The target is a HicB-like antitoxin domain-containing protein from a toxin-antitoxin system: MKKYLVIFEHTSTGYSAYAPDLPGLAAFGETRAEVEQNAREGIAFHIEGLLLEGLPIPEPSTESATLEVAVA

The starting binder is an antibody Fv, made of heavy-chain and light-chain variable domains: VH: EVQLVQSGAEVKKPGESLKISCKGSGYTFTSYLIGWVRQMPGKGLEWMGYIKTSISFYRYSEKFKVQVTISADKSISTAYLQWSSLKASDTAMYYCARIPEDESNIRPADVWGQGTLVTVSS VL: DIVMTQTPLSLSVTPGQPASISCRSSQSVLSKKGNNLLHWYLQKPGQSPQLLIYEASNRASGVPDRFSGSGSGTDFTLKISRVEAEDVGVYYCMQNLNFPYTFGQGTKVEIK

Folding the sequences together gives this model.
């Protein structure tokens, strides 16, 4: 079981999602819950493909933080 | 009859946006992947990427990473290929193709659209 | 990326004579399940590609039995036992083991 950071972004039609450690992939959905589920299923689909091809699974290496900064 | 019907030919100038379409009929759209293939004038075929239409999830070739967006609207059984800013080098024929999904085997594309010719010239 | 190399790039064939096209991959296209994920397409003039042979040796539906495929691992061959006028076009091999899926350069077959 591996844990990948997923980034969610608002779009004009809902949400998009991508994982920095899994380049070349994207998911879309109209709601936050939908795009999260699509990303979960899509990442699983991608990892299964890598296993079938005998390719290495990228290691999760990206972290995130929310930083408080003073602005004028 | 299983068909993929693509939008018509386009003549554009560099810097313009473009969205071309691929509508599937005669089958359950969400049970197949849709891929896009480019053929530059006088050249061979190259895969650009594909979308898993049931979950709006796509994979793209690194060569095309920043050039195009692949999407689908499953409510109208349509896949799209989109440019935000065309270049003269985007002049090509673009095909969509249906890719069967099978737990046991990866299948080759079995049904192709008729192609959309995109010409980008200044 | 897996590079697919076709030879020859062009053939000029007398009708009724055989033709043979070679496809070599830069690495094995044999899946862990034992299937060669190598396929052949024909693009007739002015048309979309059409699937001829899948998984190295299986003819797609409606494809005449004069077309046959063989090979394993990295070396594959498409044979046309007797070339007919309707066989003119560009033949491509393609692998779908590893994304991006890749085509060979194509082999243009003409009637002389």
């Amino acid at each position: 079981m591996k844990k990948y950071l997923v980034i969610f972004e608002h779009t004009s039609t809902g949400y998009s999602a991508y994982a920095p450690d899994l380049p070349g992939l994207a998911a879309f959905g109209e709601t936050r819950a939908e795009v999260e589920q699509n990303a979960r299923e899509g990442i699983a689909f991608h990892i299964e493909g890598l296993l079938l091809e005998g390719l290495p699974i990228p290691e999760p290496s990206t972290e995130s933080a929310t930083l408080e900064v003073a602005v004028a | 009859e299983v068909q993929l019907v693509q939008s018509g030919a386009e003549v554009k100038k560099p810097g313009e946006s473009l969205k071309i379409s691929c509508k599937g009929s005669g089958y359950t759209f969400t049970s197949y992947l849709i891929g896009w293939v480019r053929q530059m004038p006088g050249k061979g075929l190259e895969w650009m990427g594909y979308i898993k239409t049931s979950i709006s999830f796509y994979r793209y070739s690194e060569k095309f990473k920043v050039q195009v967006t692949i999407s689908a609207d499953k409510s109208i059984s349509t896949a799209y290929l989109q440019w935000s800013s065309l270049k003269a080098s985007d002049t090509a024929m673009y095909y969509c193709a249906r890719i069967p999904e099978d737990e046991s085997n990866i299948r080759p594309a079995d049904v192709w659209g008729q192609g959309t010719l995109v010409t980008v010239s200044s | 990326d897996i590079v697919m190399t076709q030879t020859p790039l062009s053939l000029s064939v007398t009708p009724g004579q055989p033709a043979s096209i070679s496809c070599r991959s830069s690495q094995s296209v044999l899946s862990k399940k034992g299937n060669n994920l190598l396929h052949w397409y024909l693009q007739k003039p002015g048309q979309s590609p059409q699937l001829l042979i899948y998984e190295a040796s299986n003819r797609a539906s409606g494809v005449p039995d004069r077309f046959s495929g063989s090979g394993s691992g990295t070396d594959f061959t498409l044979k046309i036992s007797r070339v007919e006028a309707e066989d003119v076009g560009v033949y491509y091999c393609m692998q779908n083991l590893n994304f991006p899926y890749t085509f060979g350069q194509g082999t243009k077959v003409e009637i002389k």

The site combines a target strand, Leu25 to Phe28, with a helical stretch that includes Asn38, Gly42 and Phe45. Heavy-chain CDR-H2 and the adjoining framework run along the strand, making backbone hydrogen bonds, while heavy-chain Phe57 sits between strand and helix. Residues are numbered sequentially along each chain, not by an antibody convention. All structures and shifts in binding described here are computed, not measured.

## Heavy-chain Leu33Val

Heavy-chain Leu33, in CDR-H1, only grazes target Phe45. When Leu33Val is modeled, the complex is strongly destabilized relative to the starting design, our first baseline.

The variant cannot be placed reliably on the target, so there are no new contacts to inspect. Valine is shorter and branches closer to the backbone, so it may fail to reach Phe45 or to support the neighboring loops. Leucine stays.

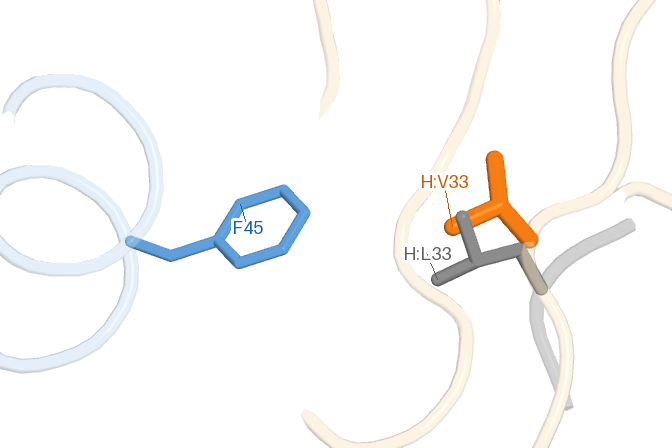
Heavy-chain Leu33Val beside target Phe45, with the old side chain in gray, the new one in orange and the target in blue. Dashes in these pictures mark polar contacts in a single prediction; the text follows the consensus of the predictions, so the two can differ.

## Heavy-chain Ser104Gly

Heavy-chain Ser104, in CDR-H3, has no consistent contact with the target. With Ser104Gly, the binder is predicted to bind much more readily, and this variant becomes the baseline.

Gly104 lightly brushes target Phe45, Gly49 and Leu52, and heavy-chain Glu101 and Ile106 now both rest against Phe45. Glycine has no side chain and allows backbone angles that other residues resist, which probably lets the loop settle against the helix.

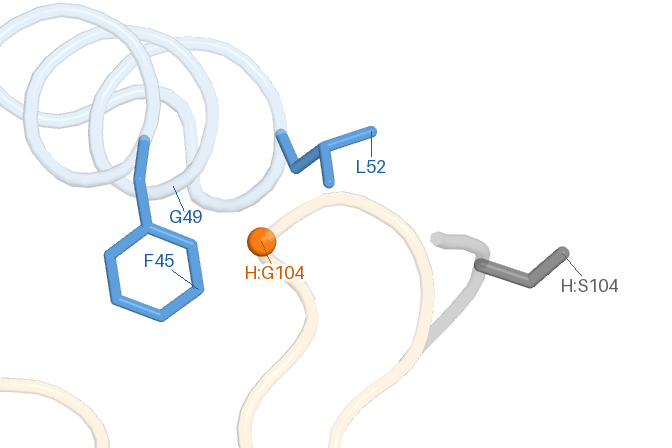
Heavy-chain Ser104Gly near target Phe45, Gly49 and Leu52, with the old binder laid onto the new pose.

## Heavy-chain Ile55Asp

Next comes Ile55Asp in heavy-chain CDR-H2, where isoleucine lies against target Asn38 and Glu41 and makes a backbone hydrogen bond to Asn38. Predicted binding is greatly diminished, and the change is dropped.

No trustworthy arrangement of the complex emerges. A plausible reason is that aspartate removes a nonpolar surface while placing a negative charge beside target Glu41.

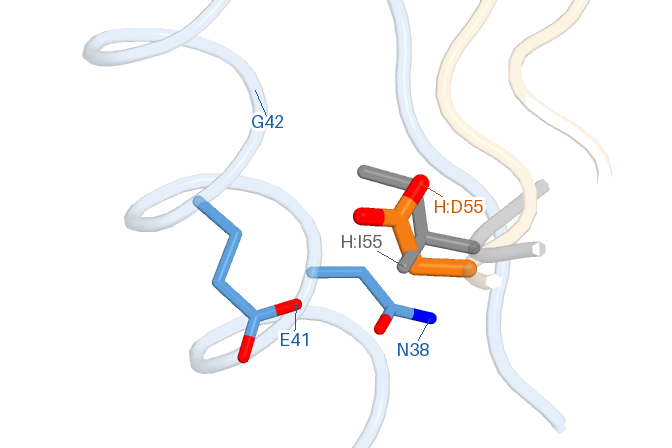
Heavy-chain Ile55Asp with target Asn38, Glu41 and Gly42.

## Light-chain Lys33Arg

Light-chain Lys33, in CDR-L1, makes glancing contact with target Leu52. For the Lys33Arg variant, we'd expect binding to be much stronger than the baseline's, so it is carried forward alongside heavy-chain Gly104.

Arg33 lies against target Leu52 and forms a salt bridge with Glu53. Light-chain Ser31 gains a hydrogen bond to that same glutamate, and heavy-chain Asn105 meets target Leu52. Arginine's broad, flat charged group seems to suit this pairing of nonpolar and acidic residues, even though heavy-chain Glu103 now sits near the like-charged target Glu48.

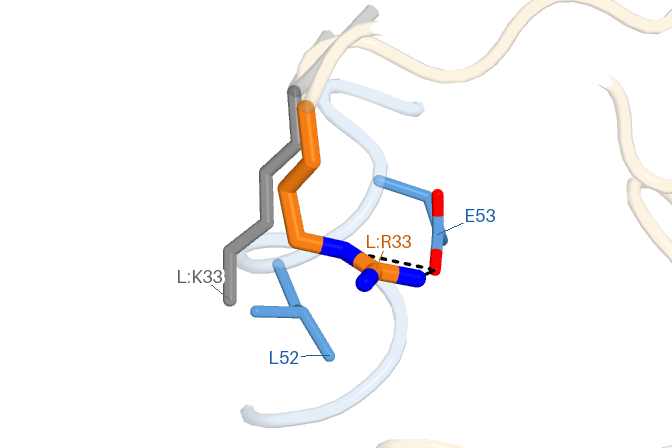
Light-chain Lys33Arg with target Leu52 and Glu53.

## Light-chain Asn98Glu

Light-chain Asn98, in CDR-L3, just reaches target Leu55 in the loop beyond the helix. Scoring Asn98Glu suggests essentially unchanged binding, and asparagine stays.

Glutamate makes fuller contact with Leu55, but a leucine offers its charge no partner, which may be why the extra contact brings no clear benefit.

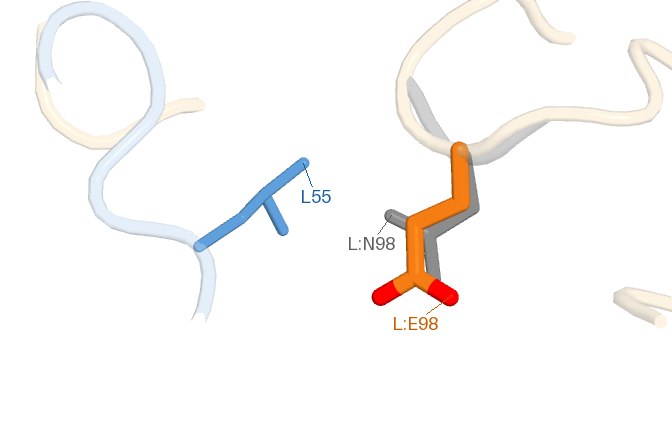
Light-chain Asn98Glu beside target Leu55.

## Heavy-chain Gly104Ser

In the current baseline, heavy-chain Gly104 skims target Phe45, Glu48, Gly49 and Leu52. When Gly104Ser is modeled, the complex is sharply destabilized, so glycine is kept.

Serine retains only a faint touch on target Leu52. The losses spread to other loops: heavy-chain Leu33, Ile55 and Phe57 lose their packing against target Phe45, Asn38 and Ile43, respectively. Even a small side chain here appears to alter how the whole heavy chain sits, and light-chain Arg33 does not make up for it.

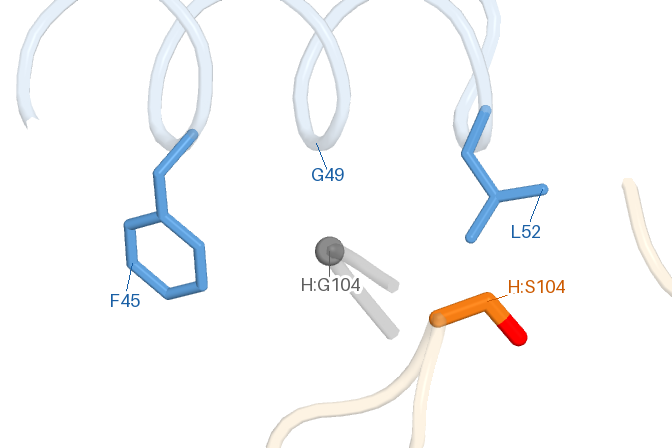
Heavy-chain Gly104Ser with target Phe45, Gly49 and Leu52.

## Heavy-chain Phe57Tyr

Phe57Tyr adds a hydroxyl to the heavy-chain ring that nestles among target Leu25, Ala26, Ala27, Gly42 and Ile43. Computed binding is greatly diminished by it, and phenylalanine remains.

Tyrosine loses Ile43 while keeping the other contacts. The pocket is largely nonpolar, so the likely costs are burying a polar group and nudging the ring out of its preferred position.

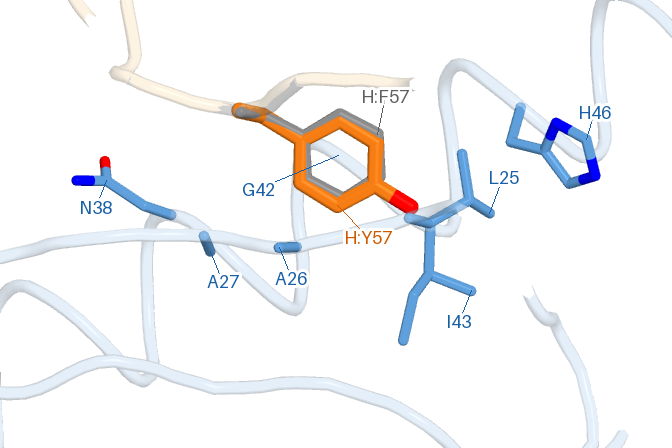
Heavy-chain Phe57Tyr among target Leu25, Ala26, Ala27, Asn38, Gly42, Ile43 and His46.

## Heavy-chain Gly104Tyr

This change puts an aromatic ring at heavy-chain Gly104, which lightly touches target Phe45, Glu48, Gly49 and Leu52. For Gly104Tyr, we'd expect binding to be far weaker than the baseline's, and it is set aside.

Despite its size, tyrosine only grazes target Leu52. Heavy-chain Ser56, Phe57 and Asn105 also lose their packing against target Phe28, Ile43 and Leu52, respectively. The ring probably cannot be accommodated while the loop lies close to the helix.

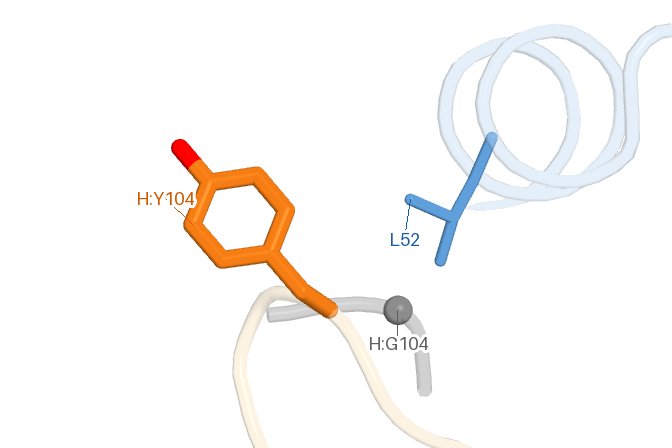
Heavy-chain Gly104Tyr near target Leu52, with the old binder superimposed on the new pose.

## Heavy-chain Tyr58Phe

Heavy-chain Tyr58, in CDR-H2, shares a backbone hydrogen bond with target Ala26 and leans on Ala26 and Phe28. Scoring Tyr58Phe suggests about the same binding, so the baseline holds.

Phenylalanine keeps those interactions and adds target Ala27, while heavy-chain Tyr60 loses its packing against target Gly24. The hydroxyl at position 58 appears to contribute little.

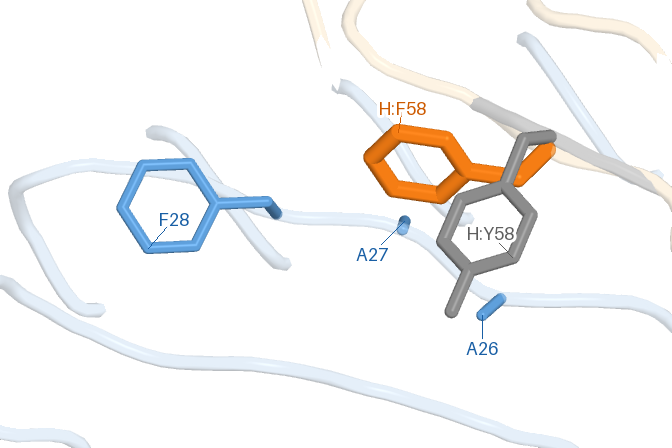
Heavy-chain Tyr58Phe with target Ala26, Ala27 and Phe28.

## Heavy-chain Tyr58Ile

Here heavy-chain Tyr58, lying against target Ala26 and Phe28, trades its ring for a branched aliphatic side chain. Scoring Tyr58Ile predicts better binding, and the change joins the baseline.

Ile58 keeps the backbone bond and packing with target Ala26 but gives up Phe28. Heavy-chain Arg59 gains contact with target His46, heavy-chain Glu103 is no longer close to target Glu48, and heavy-chain Tyr60 again loses its packing against target Gly24. Isoleucine branches at its beta carbon, which favors an extended backbone, so it may steady the pairing with the target strand.

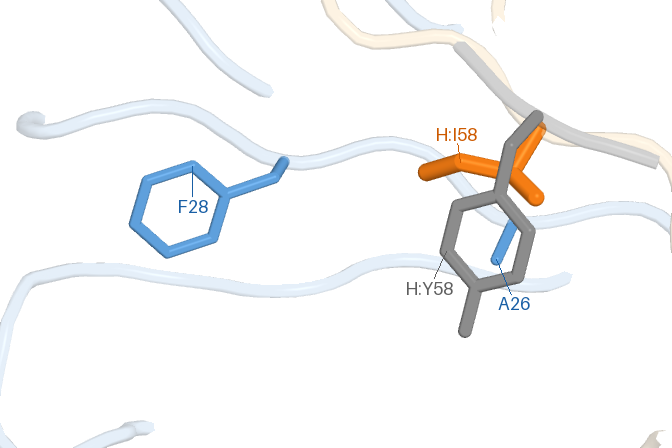
Heavy-chain Tyr58Ile with target Ala26 and Phe28.

## Heavy-chain Ile58Val

Heavy-chain Ile58 holds target Ala26 through both packing and a backbone hydrogen bond. When Ile58Val is modeled, the stability of the complex is essentially unaffected, and isoleucine stays.

Valine preserves the hydrogen bond but rests against target Phe28 instead of Ala26. It too is beta-branched, supporting the idea that backbone preference matters more here than the particular side-chain contact.

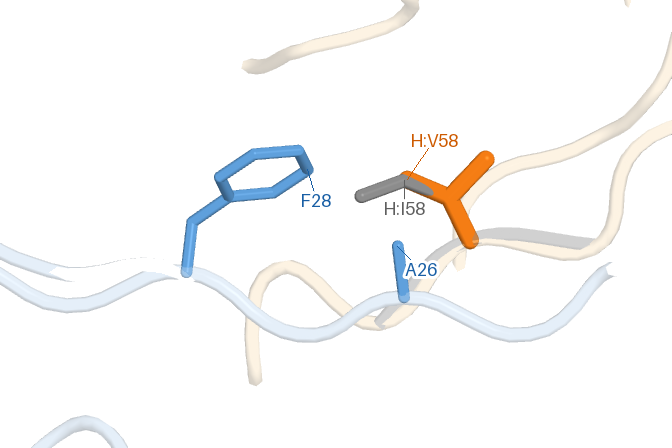
Heavy-chain Ile58Val with target Ala26 and Phe28.

## Heavy-chain Gly104Lys

Heavy-chain Gly104 brushes the acidic target Glu48, along with Phe45, Gly49 and Leu52. With the positive charge of Gly104Lys, the binder is predicted to bind less readily, so the baseline is unchanged.

Lysine finds no lasting partner. Heavy-chain Leu33 comes away from target Phe45, and both heavy-chain Asn105 and light-chain Arg33 lose their packing against target Leu52. Small, aromatic and charged replacements all fall short, pointing to a need for glycine's compactness or backbone freedom.

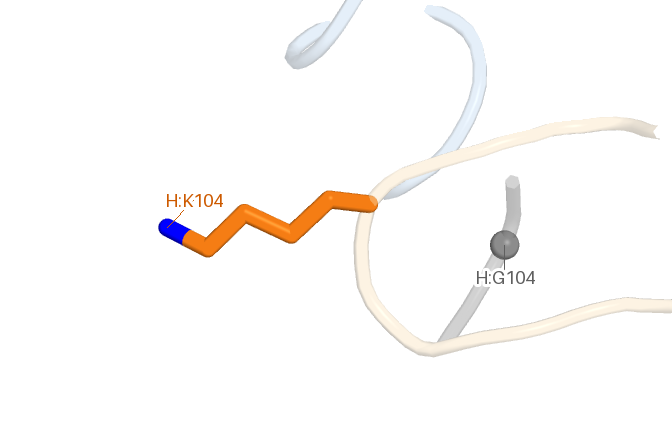
Heavy-chain Gly104Lys, with the old binder laid onto the new pose and no target residue near enough to draw.

## Heavy-chain Ile106Glu

Now consider Ile106Glu, at a heavy-chain CDR-H3 position that presses against target Phe45. Modeled binding is diminished by it, and isoleucine is retained.

Glutamate loses that contact and ends up near target Glu53, another negative charge. Heavy-chain Leu33 and Glu101 also lose their packing against target Phe45, as does heavy-chain Asn105 against target Leu52. Charge repulsion and the loss of nonpolar contact probably both contribute.

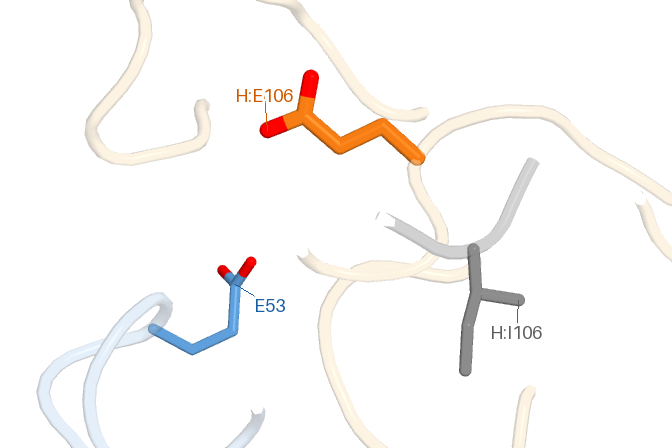
Heavy-chain Ile106Glu near target Glu53, with the old binder superimposed on the new pose.

## Light-chain Lys32Arg

Light-chain Lys32, in CDR-L1, lies across target Glu53 and Gly54. For the Lys32Arg variant, we'd expect binding on par with the baseline's, so lysine stays.

Arginine keeps these contacts and adds a hydrogen bond to the backbone of target Leu51. At the edge of an interface, such a bond may do little more than replace one with water.

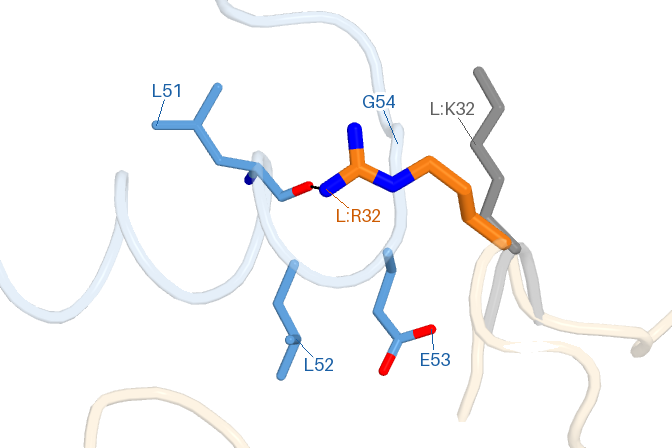
Light-chain Lys32Arg with target Leu51, Leu52, Glu53 and Gly54.

## Heavy-chain Leu33Phe

In this baseline, heavy-chain Leu33 sits against target Phe45. Scoring Leu33Phe suggests poorer binding, and the change is not kept.

The new ring still meets Phe45, and heavy-chain Tyr60 regains its packing against target Gly24. However, heavy-chain Asn105 loses target Leu52, and light-chain Lys32 loses target Gly54. The extra bulk may tilt the binder away from that end of the helix. Taken with the valine result, this suggests that leucine's size and shape fit best.

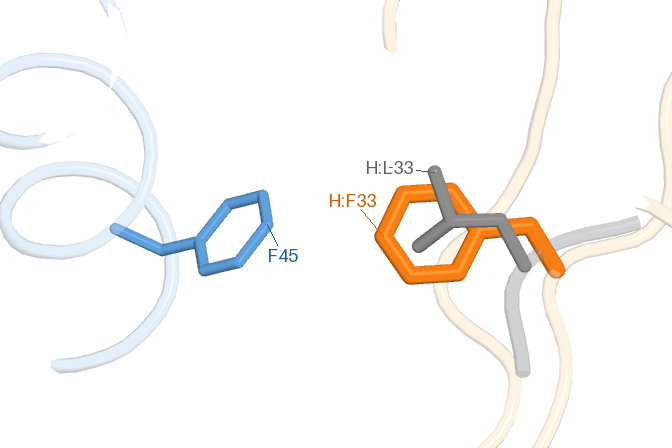
Heavy-chain Leu33Phe beside target Phe45.

## Light-chain Leu37Arg

Light-chain Leu37, in CDR-L1, has only marginal contact with target Glu53. When Leu37Arg is modeled, the complex is about as stable as before, and leucine remains.

Arginine lies against Glu53 and forms a salt bridge with it. That glutamate already pairs with light-chain Arg33, so another positive partner may have little to add.

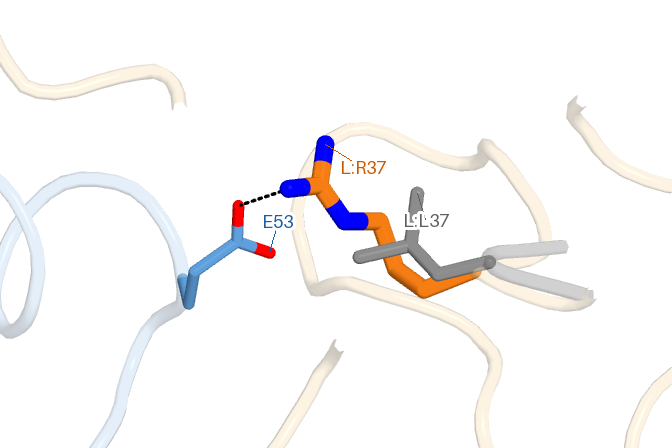
Light-chain Leu37Arg beside target Glu53.

## Heavy-chain Ser56Asn

Heavy-chain Ser56, in CDR-H2, rests on target Phe28, and their backbones share a hydrogen bond. With Ser56Asn, the binder is expected to bind much as before, so serine stays.

Asparagine preserves both interactions, as might be expected where the hydrogen bond does not involve the side chain. Heavy-chain Glu103 moves back near target Glu48 without an evident net cost.

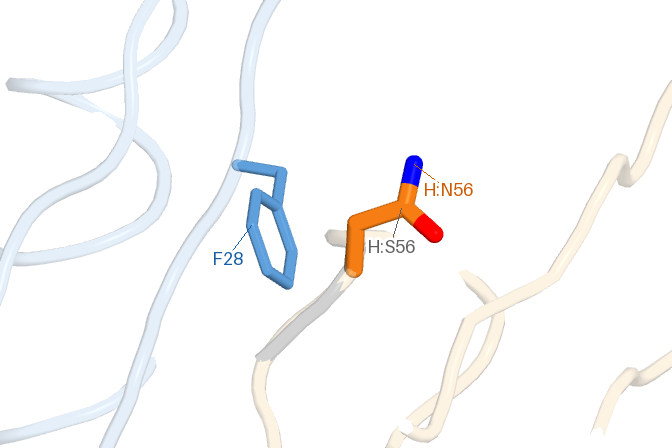
Heavy-chain Ser56Asn beside target Phe28.

## What the target asks of a binder

The best design combines heavy-chain Ser104Gly + Tyr58Ile with light-chain Lys33Arg. Its interface is modeled with confidence, and it is predicted to bind far better than the starting design.

Its sequence is: VH: EVQLVQSGAEVKKPGESLKISCKGSGYTFTSYLIGWVRQMPGKGLEWMGYIKTSISFIRYSEKFKVQVTISADKSISTAYLQWSSLKASDTAMYYCARIPEDEGNIRPADVWGQGTLVTVSS VL: DIVMTQTPLSLSVTPGQPASISCRSSQSVLSKRGNNLLHWYLQKPGQSPQLLIYEASNRASGVPDRFSGSGSGTDFTLKISRVEAEDVGVYYCMQNLNFPYTFGQGTKVEIK

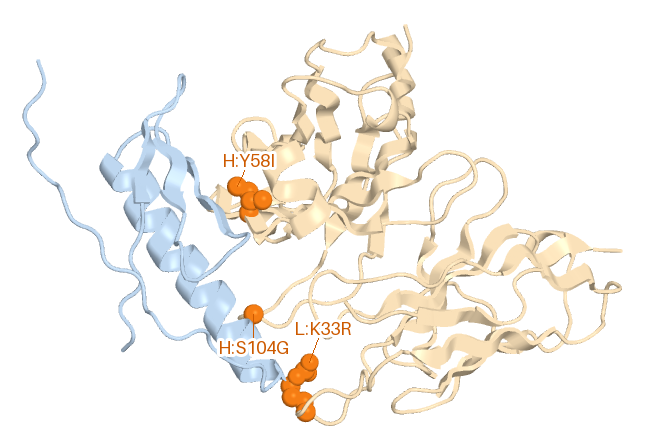
The whole final complex, with the target in pale blue, the binder in pale orange and the side chains that differ from the start as orange spheres.

Along the target strand, the predictions favor backbone pairing through heavy-chain positions 56, 58 and 60. Serine or asparagine serves at 56, and beta-branched isoleucine or valine is preferred to a ring at 58. Heavy-chain Phe57 should fill the nonpolar pocket without a hydroxyl, and heavy-chain position 55 does much better with isoleucine than with aspartate beside target Glu41.

On the helix, they favor surrounding target Phe45 with well-fitted nonpolar side chains, notably heavy-chain Leu33 and Ile106, and keeping glycine at heavy-chain position 104. The heavy-chain changes to avoid here are valine or phenylalanine at 33, an acid at 106 and any of the side chains tried at 104.

At the end of the helix, they favor arginine at light-chain position 33, engaging both target Leu52 and Glu53. Further contacts from light-chain positions 32, 37 and 98 are tolerated but bring no clear gain in predicted binding.